# Mutating a nanobody against a LytTR DNA-binding domain

The target is a LytTR family transcriptional regulator DNA-binding domain-containing protein from Brochothrix thermosphacta; the sequence here may be one domain of it. The site combines a strand near the N terminus, the basic loop before it, a cluster of hydrophobic side chains and the end of a helix.

Target sequence: MSKKIRLPCENILYFEKKRRLVIITTLHEVFSPYLTTTEVLKQLDTSFIQIHRSYIINSRYVINSGNNKVTVTDSHEEIINLPIGRTFQQSVKQKLRRL

Starting binder, a 123-residue nanobody (VHH): QLQLVESGGGLVQAGGSLRLSCTASGFSQWMGWFRQGPGKEREFVASITAGTLSTNYADSVKGRFTISRDNAKNTLYLQMNSLKSEDTAVYYCAATRPGYFYVEFDEDSAAYWGKGTRVTVSS

Predicted structure:
């Protein structure tokens, strides 16, 4: 029996690939469906940025970006620091400059 | 409000081909074709994404039908080859609501629907 998940993209903070699961952290709750990173990326617009082989973030919630990390926050001031993978540093720098 | 208009349906002999088109009034990340045969429930036929152009097909049409899209024209296509009598149906173009992330695409995922185009396959 499958459960359908339909989430407003504007409520999603970030995705984390963890083994066979993708952990979806939203403003309200967390989901852990079986998905691949490819299946996730094919549905997302340019406001979502892959920063690491295991992390895709919603640029709407970024409050700070450094050389090796991106900081995202929800409306409740919770701070989440996520690593930028070495091979993603150039693309993240370009994409966050444009947003 | 996204609007979808199908065309290309008609009468065709078994073994023949038809190409369906669907013109959308705007962009949708995930579009697809569904069909409803006489006395049957509406069923999924094929879908395609805008970004990677990833496709998915119902088992009953794999190898015979090809879905494609032209993002510049907001147009979705269904090439139907090796048609069979069981392919007789009204074919509907469908699209997802923009701004949502879907774990899977099915009839419940579609927010916008065309009025359909009829395909009749004669034996």
């Amino acid at each position: 029996m499958s459960k359908k998940i339909r989430l407003p993209c504007e409520n999603i903070l970030y995705f984390e690939k963890k083994r066979r699961l993708v952990i979806i952290t939203t403003l309200h709750e967390v989901f852990s469906p079986y998905l691949t990173t490819t299946e996730v990326l094919k549905q997302l617009d340019t406001s979502f940025i892959q920063i690491h082989r295991s992390y895709i973030i919603n640029s709407r919630y970024v409050i700070n970006s450094g050389n090796n990390k991106v900081t995202v926050t929800d409306s409740h001031e919770e701070i989440i620091n996520l690593p930028i993978g070495r091979t993603f540093q150039q693309s993240v720098k370009q994409k966050l400059r444009r947003l | 409000q996204l609007q979808l208009v199908e065309s290309g349906g008609g009468l065709v002999q078994a073994g023949g081909s038809l190409r369906l088109s669907c013109t959308a009034s705007g962009f949708s990340q995930w579009m697809g074709w569904f069909r409803q045969g006489p006395g049957k429930e509406r069923e999924f036929v094929a879908s395609i994404t805008a970004g990677t152009l990833s496709t998915n097909y119902a088992d009953s049409v794999k190898g015979r039908f090809t879905i494609s899209r032209d993002n510049a024209k907001n147009t979705l296509y269904l090439q139907m080859n090796s048609l069979k009598s069981e392919d007789t149906a009204v074919y509907y173009c469908a699209a997802t609501r923009p701004g949502y992330f879907y774990v899977e695409f099915d009839e419940d995922s579609a927010a916008y629907w065309g009025k359909g185009t009829r395909v009749t396959v004669s034996s």

Numbering runs sequentially along each chain and follows no antibody scheme. All structures, and all gains or losses in binding, are computed rather than measured.

Initially, binder G99, F101 and V103 form backbone hydrogen bonds with target C9, L7 and I5, respectively. Binder Q29, W30, T49 and S54 rest against the target helix at K42 and Q43. Each candidate is made from the working design, the best one so far, and compared with it.

## F101→M

Relative to the working design, predicted binding deteriorates sharply with F101→M. The phenylalanine sits among target I12, F15, I24, L35, V40, Q43 and L44, a mostly hydrophobic pocket. The methionine candidate cannot be placed reliably on the target, suggesting that a flexible chain is a poor substitute for the flat ring. F101 stays.

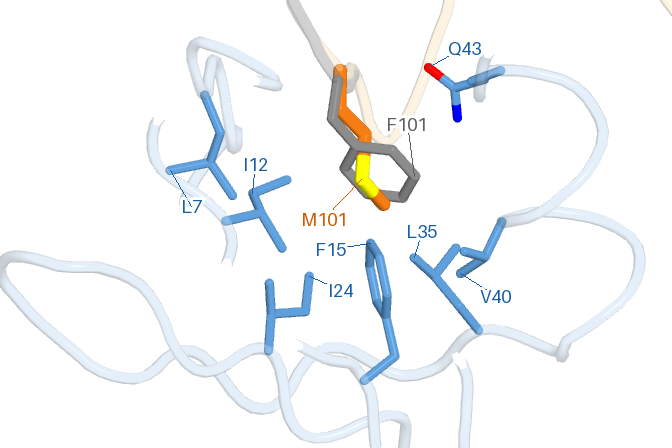
Binder F101→M, with the old side chain in gray, the new one in orange, and target residues including I12, F15, I24 and V40 in blue. In every panel, a dashed line is a polar contact in that particular model; the discussion ignores those that don't recur across predictions.

## S54→Y

With S54→Y, the modelled complex seems more loosely bound. The small serine lies against target K42, whereas the tyrosine candidate has no dependable docking arrangement. The ring may be awkward to accommodate beside the helix, and serine is kept.

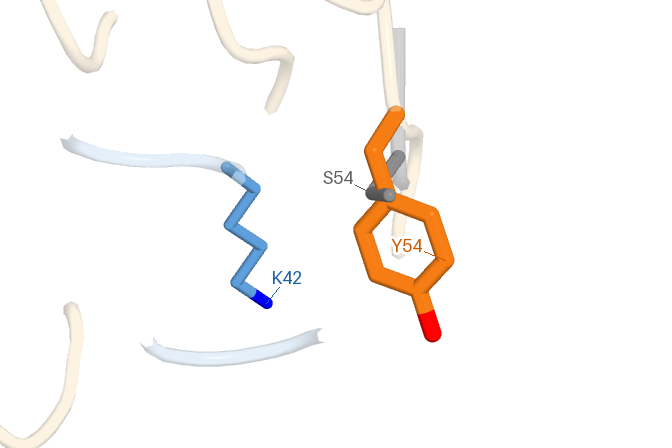
Binder S54→Y beside target K42.

## Q29→L and D108→Q

Together, Q29→L and D108→Q weaken predicted binding. Binder Q29 rests on target Q43, and D108 only grazes target K4. The pair removes a polar amide from one place and a negative charge from the other, but the resulting geometry is uncertain and neither mutation can be blamed alone. Both are dropped.

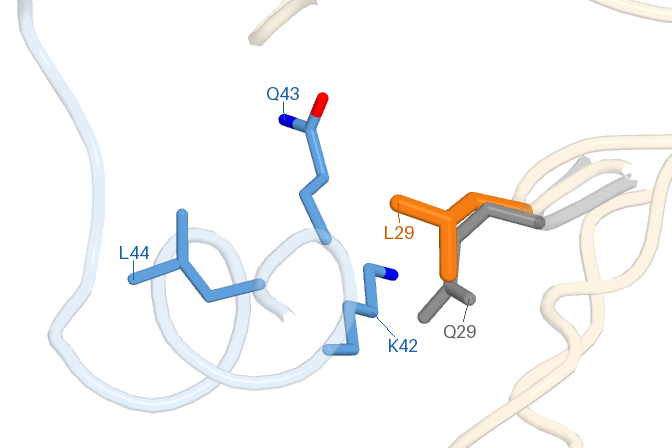
Binder Q29→L near target K42, Q43 and L44.

## T49→D and Y100→V

Mutations T49→D and Y100→V, against the working design: predicted worse. Binder T49 contacts target K42, while Y100 lies across target R6, L7 and P8. Valine would probably cover less of that strand, though the aspartate could also be responsible, and the model is too uncertain to show new contacts. Neither is retained.

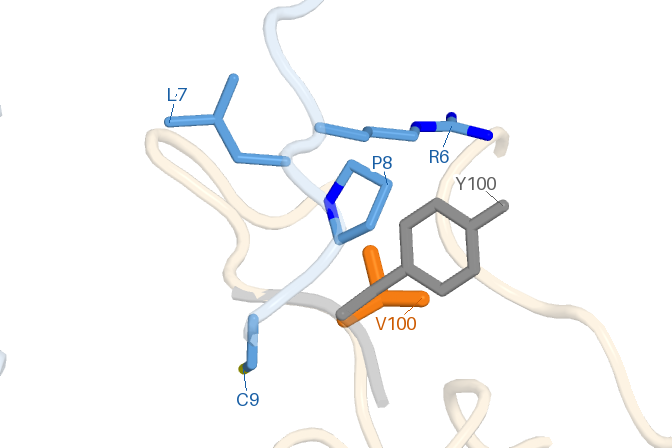
Binder Y100→V with target R6, L7, P8 and C9.

## W30→Y and T49→W

For W30→Y with T49→W, predicted binding remains about the same. Binder position 30 loses its contact with target Q43, as does Q29, while position 49 switches from target K42 to Q43. The new tryptophan may compensate for the one removed. The working design is unchanged.

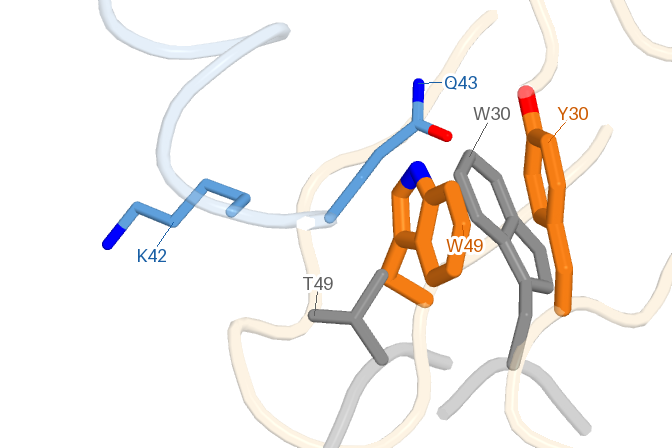
Binder T49→W and W30→Y near target K42 and Q43.

## Y100→E

With Y100→E, the complex is predicted to be more loosely bound. Glutamate could in principle pair with target R6, but no trustworthy placement emerges. Losing the broad ring over target R6, L7 and P8 plausibly costs more than the charge offers, and tyrosine stays.

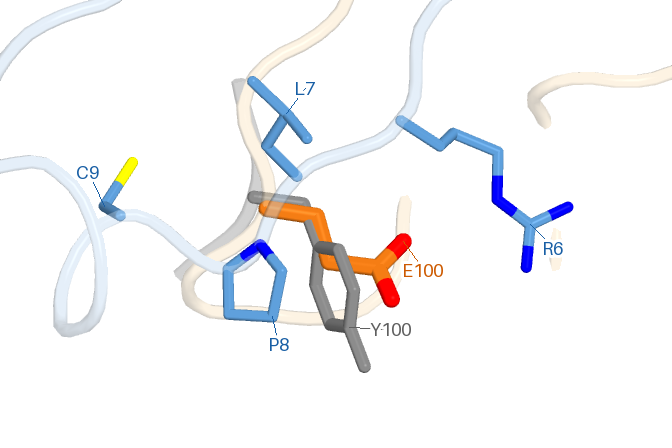
Binder Y100→E alongside target R6, L7, P8 and C9.

## V103→D

V103→D improves predicted binding. Valine touches target I5 and P33; aspartate lies against K4 and I5 and still has a hydrogen bond to the I5 backbone. Its negative charge probably suits this loop, which carries target K3 and K4. Elsewhere, binder F101 gains contact with target I5, and binder Q29 leaves target Q43. This candidate becomes the working design.

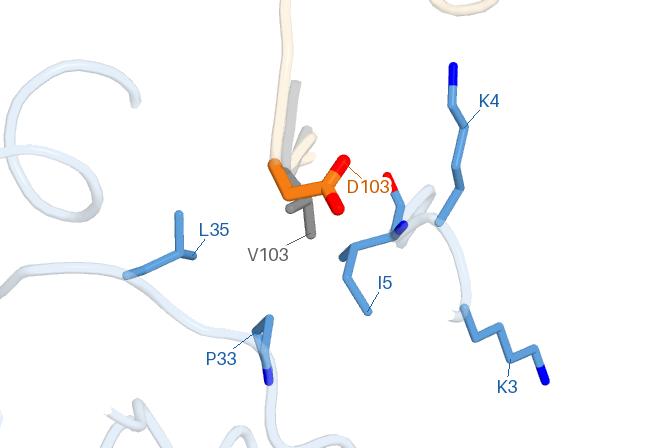
Binder V103→D with target K3, K4, I5, P33 and L35.

## T52→S and D103→L

Mutations T52→S and D103→L, against the working design: predicted far worse. Serine removes a methyl group where binder T52 meets target K42, and leucine removes the charge beside target K4. The binder's position becomes uncertain, and this pair alone cannot separate the two effects. Both are discarded.

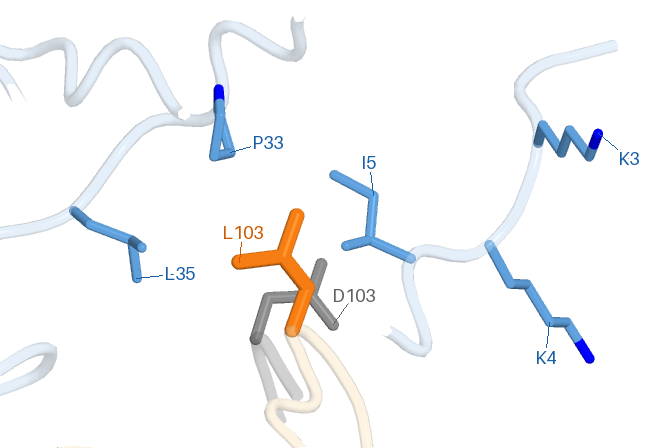
Binder D103→L near target K3, K4, I5 and P33.

## W30→Y

Predicted binding deteriorates with W30→Y alone. Tyrosine contacts target Q43 just as tryptophan does, so the contacts do not explain the loss, although the smaller ring may offer less surface. The earlier neutral result included W49 and lacked D103, and either difference could matter. W30 remains.

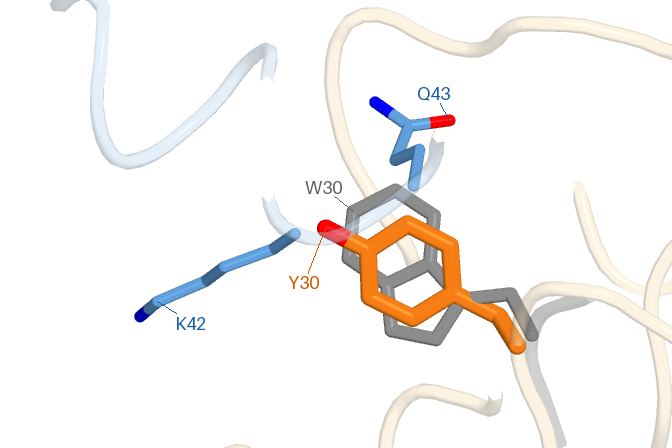
Binder W30→Y beside target K42 and Q43.

## G51→S and S54→Y

With G51→S and S54→Y, the modelled complex seems less tightly bound. Binder G51 only brushes target K42; serine makes a hydrogen bond to the target L44 backbone, and Y54 keeps the K42 contact. Binder Q29 returns to target Q43 and bonds to its backbone, but binder W30 and T49 lose their contacts with target Q43 and K42. That rearrangement may outweigh the new bonds, and the outcome agrees with S54→Y alone. Neither mutation is kept.

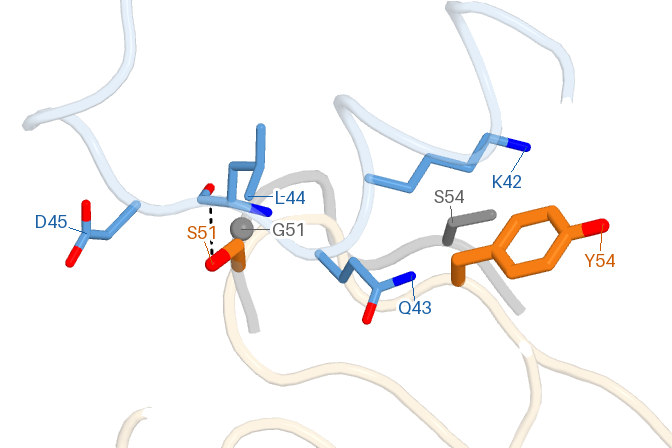
Binder G51→S and S54→Y with target K42, Q43, L44 and D45.

## G99→K

G99→K has essentially no effect on predicted binding. Both residues form the same backbone hydrogen bond with target C9, and the lysine side chain finds no partner. The main chain appears to do the work here. The working design keeps glycine.

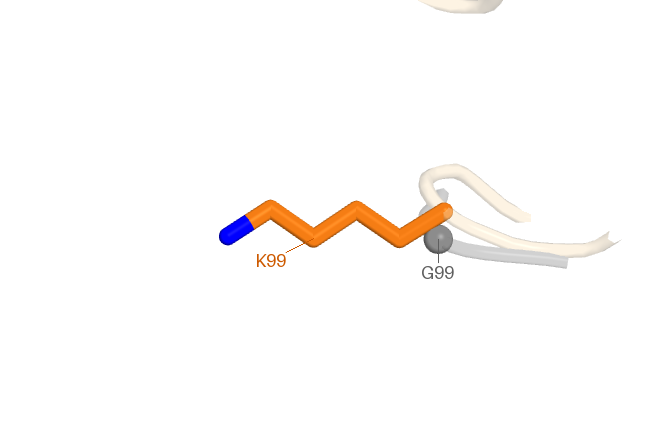
Binder G99→K, with no target residue close enough to be drawn.

## D103→L

Mutation D103→L alone, against the working design: predicted far worse. Aspartate's contacts with target K4 and I5 give way to an unresolved binding arrangement, so leucine is enough to cause a large loss without T52→S. Since the original valine supports a defined interface, leucine's shape may matter as well as the missing charge. D103 stays.

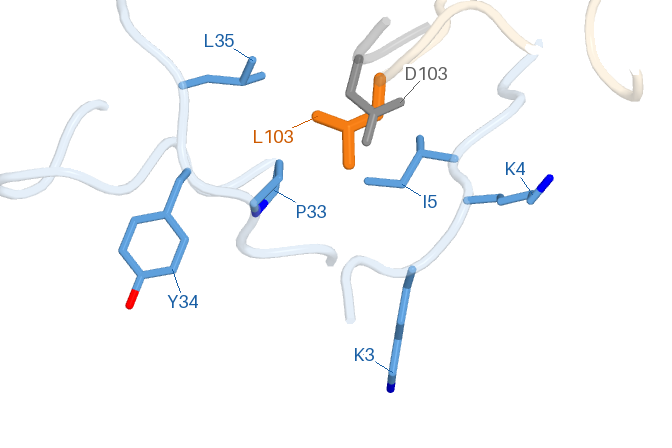
Binder D103→L with target K4, I5, P33, Y34 and L35.

## F101→Y

For F101→Y, computed binding deteriorates greatly. Phenylalanine occupies the target's hydrophobic pocket, now including I5, but one added hydroxyl leaves the binder without a convincing placement. The pocket may lack room or a polar partner for that group. Taken with the methionine result, this suggests a close fit to a nonpolar ring. F101 is retained.

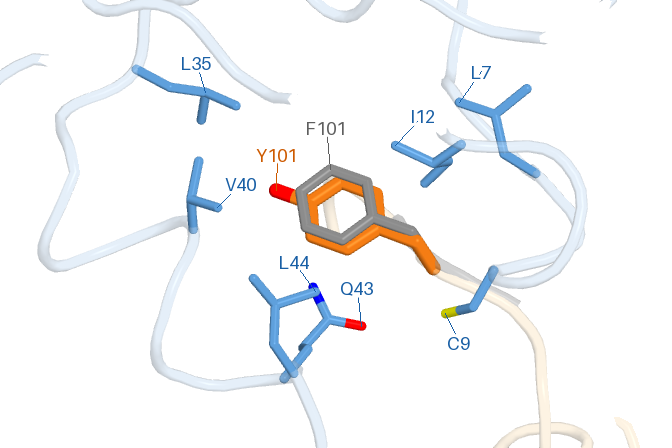
Binder F101→Y among target L7, I12, L35, V40 and L44.

## G51→N

With G51→N, the modelled complex seems more tightly bound. Where glycine hardly reaches target K42, asparagine forms a hydrogen bond to the target L44 backbone. Helix ends often expose backbone groups that a short amide can satisfy. Serine also reaches this backbone, but its pairing with S54→Y may have hidden any benefit. N51 joins the working design.

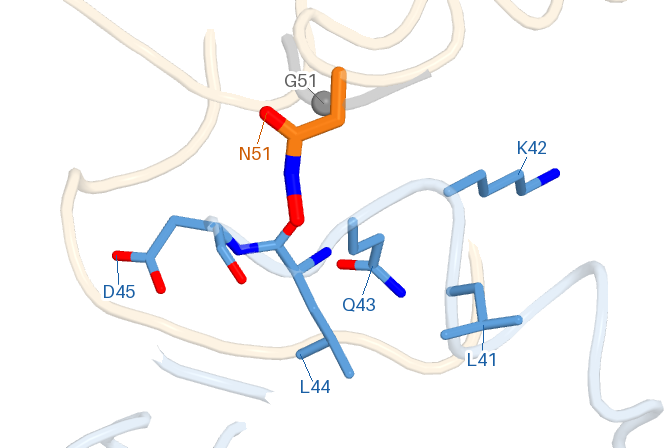
Binder G51→N near target L41, K42, Q43, L44 and D45.

## R97→P

R97→P severely weakens predicted binding. Binder R97 is close to the like-charged target R6, whereas proline makes no lasting target contact. Binder D103 picks up target L35, but binder T49 loses a hydrogen bond to the target K42 backbone. Proline may distort the base of the binding loop, outweighing any relief of charge repulsion. Arginine stays.

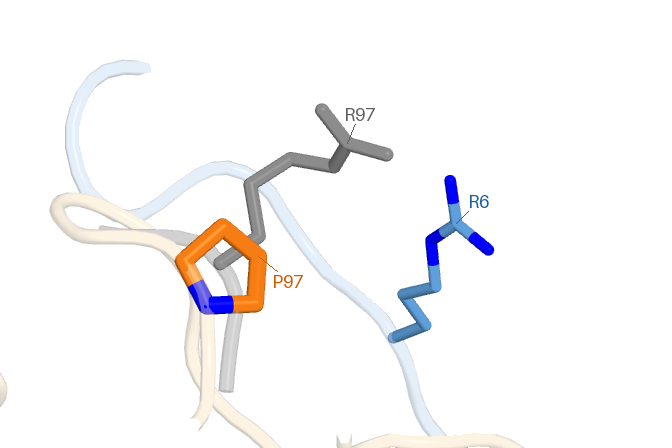
Binder R97→P near target R6.

## T96→V and D108→E

Mutations T96→V and D108→E, against the working design: predicted better. Neither residue at binder position 96 touches the target consistently. At position 108, aspartate's salt bridge with target K4 becomes a packing contact from glutamate. These contacts do not explain the gain; an effect on loop shape is possible, but neither mutation can take the credit alone. Both are carried forward.

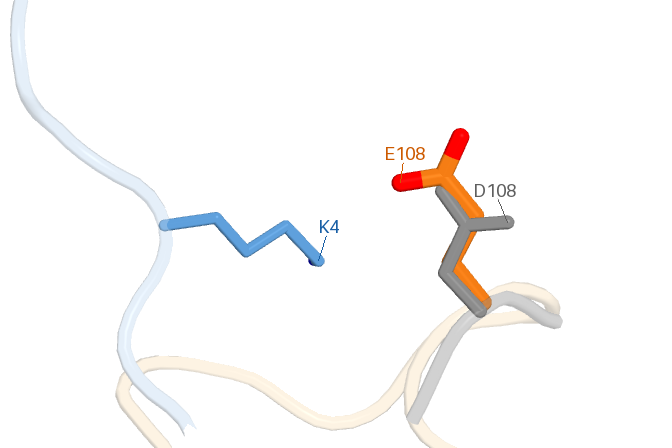
Binder D108→E beside target K4.

## L53→G

For L53→G, predicted binding is about unchanged. Neither leucine nor glycine holds a stable contact with the target, so this side chain appears dispensable despite its neighbors' roles at the helix. The working design keeps leucine.

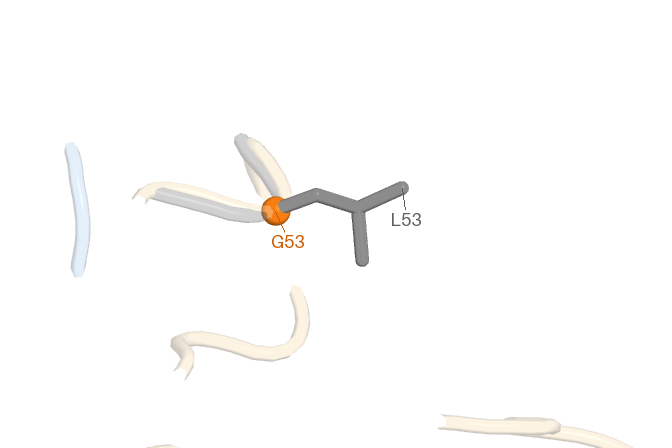
Binder L53→G, with no target residue near enough to be shown.

## N51→Q and Y100→E

With N51→Q and Y100→E, the computed complex seems more loosely bound. Binder N51 now bonds to the backbones of target L41 and L44; the longer glutamine only rests against L44 and D45. Binder E100 keeps contact with target R6 and L7 and forms a salt bridge with R6, but loses P8. Either change could contribute, though Y100→E is also unfavorable alone. Both are dropped.

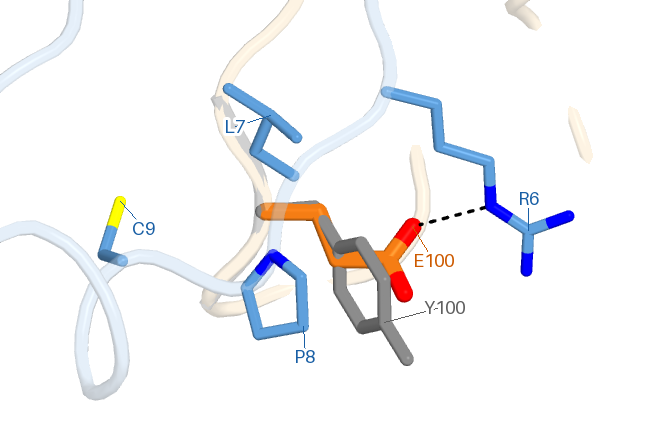
Binder Y100→E with target R6, L7, P8 and C9.

## The final design

The best design overall carries G51→N, T96→V, V103→D and D108→E. It is predicted to bind far better than the starting nanobody, and its interface is modelled with confidence.

Final sequence: QLQLVESGGGLVQAGGSLRLSCTASGFSQWMGWFRQGPGKEREFVASITANTLSTNYADSVKGRFTISRDNAKNTLYLQMNSLKSEDTAVYYCAAVRPGYFYDEFDEESAAYWGKGTRVTVSS

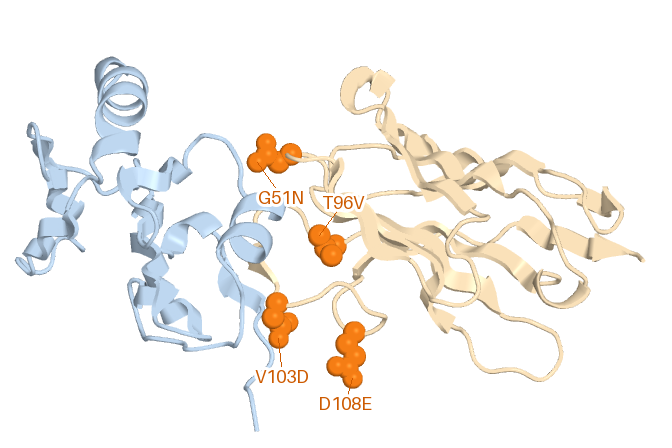
The whole final complex, with the target in pale blue, the binder in pale orange and side chains that differ from the start as orange spheres.

## What this target wants from a binder

The predictions favor a binder loop that runs along target I5 to C9, held by hydrogen bonds to the target backbone from positions 99, 101 and 103. Phenylalanine at 101 fills the hydrophobic pocket, and tyrosine at 100 covers the strand.

Around target K4, they favor acidic side chains. Binder D103 has the clearest support, while E104 and D106 form salt bridges in the final model. E108 is supported only in combination with V96.

At the target helix, they favor asparagine at binder position 51 to reach the backbone, tryptophan at 30 against target K42 and Q43, and a small serine at 54.

The binder substitutions most clearly disfavored are methionine or tyrosine at 101, leucine at 103 and proline at 97, followed by glutamate at 100, tyrosine at 54 and tyrosine alone at 30. Lysine at 99 and glycine at 53 are tolerated without benefit. Across these models, a new hydrogen bond or salt bridge does not ensure a gain when existing contacts are lost along with it.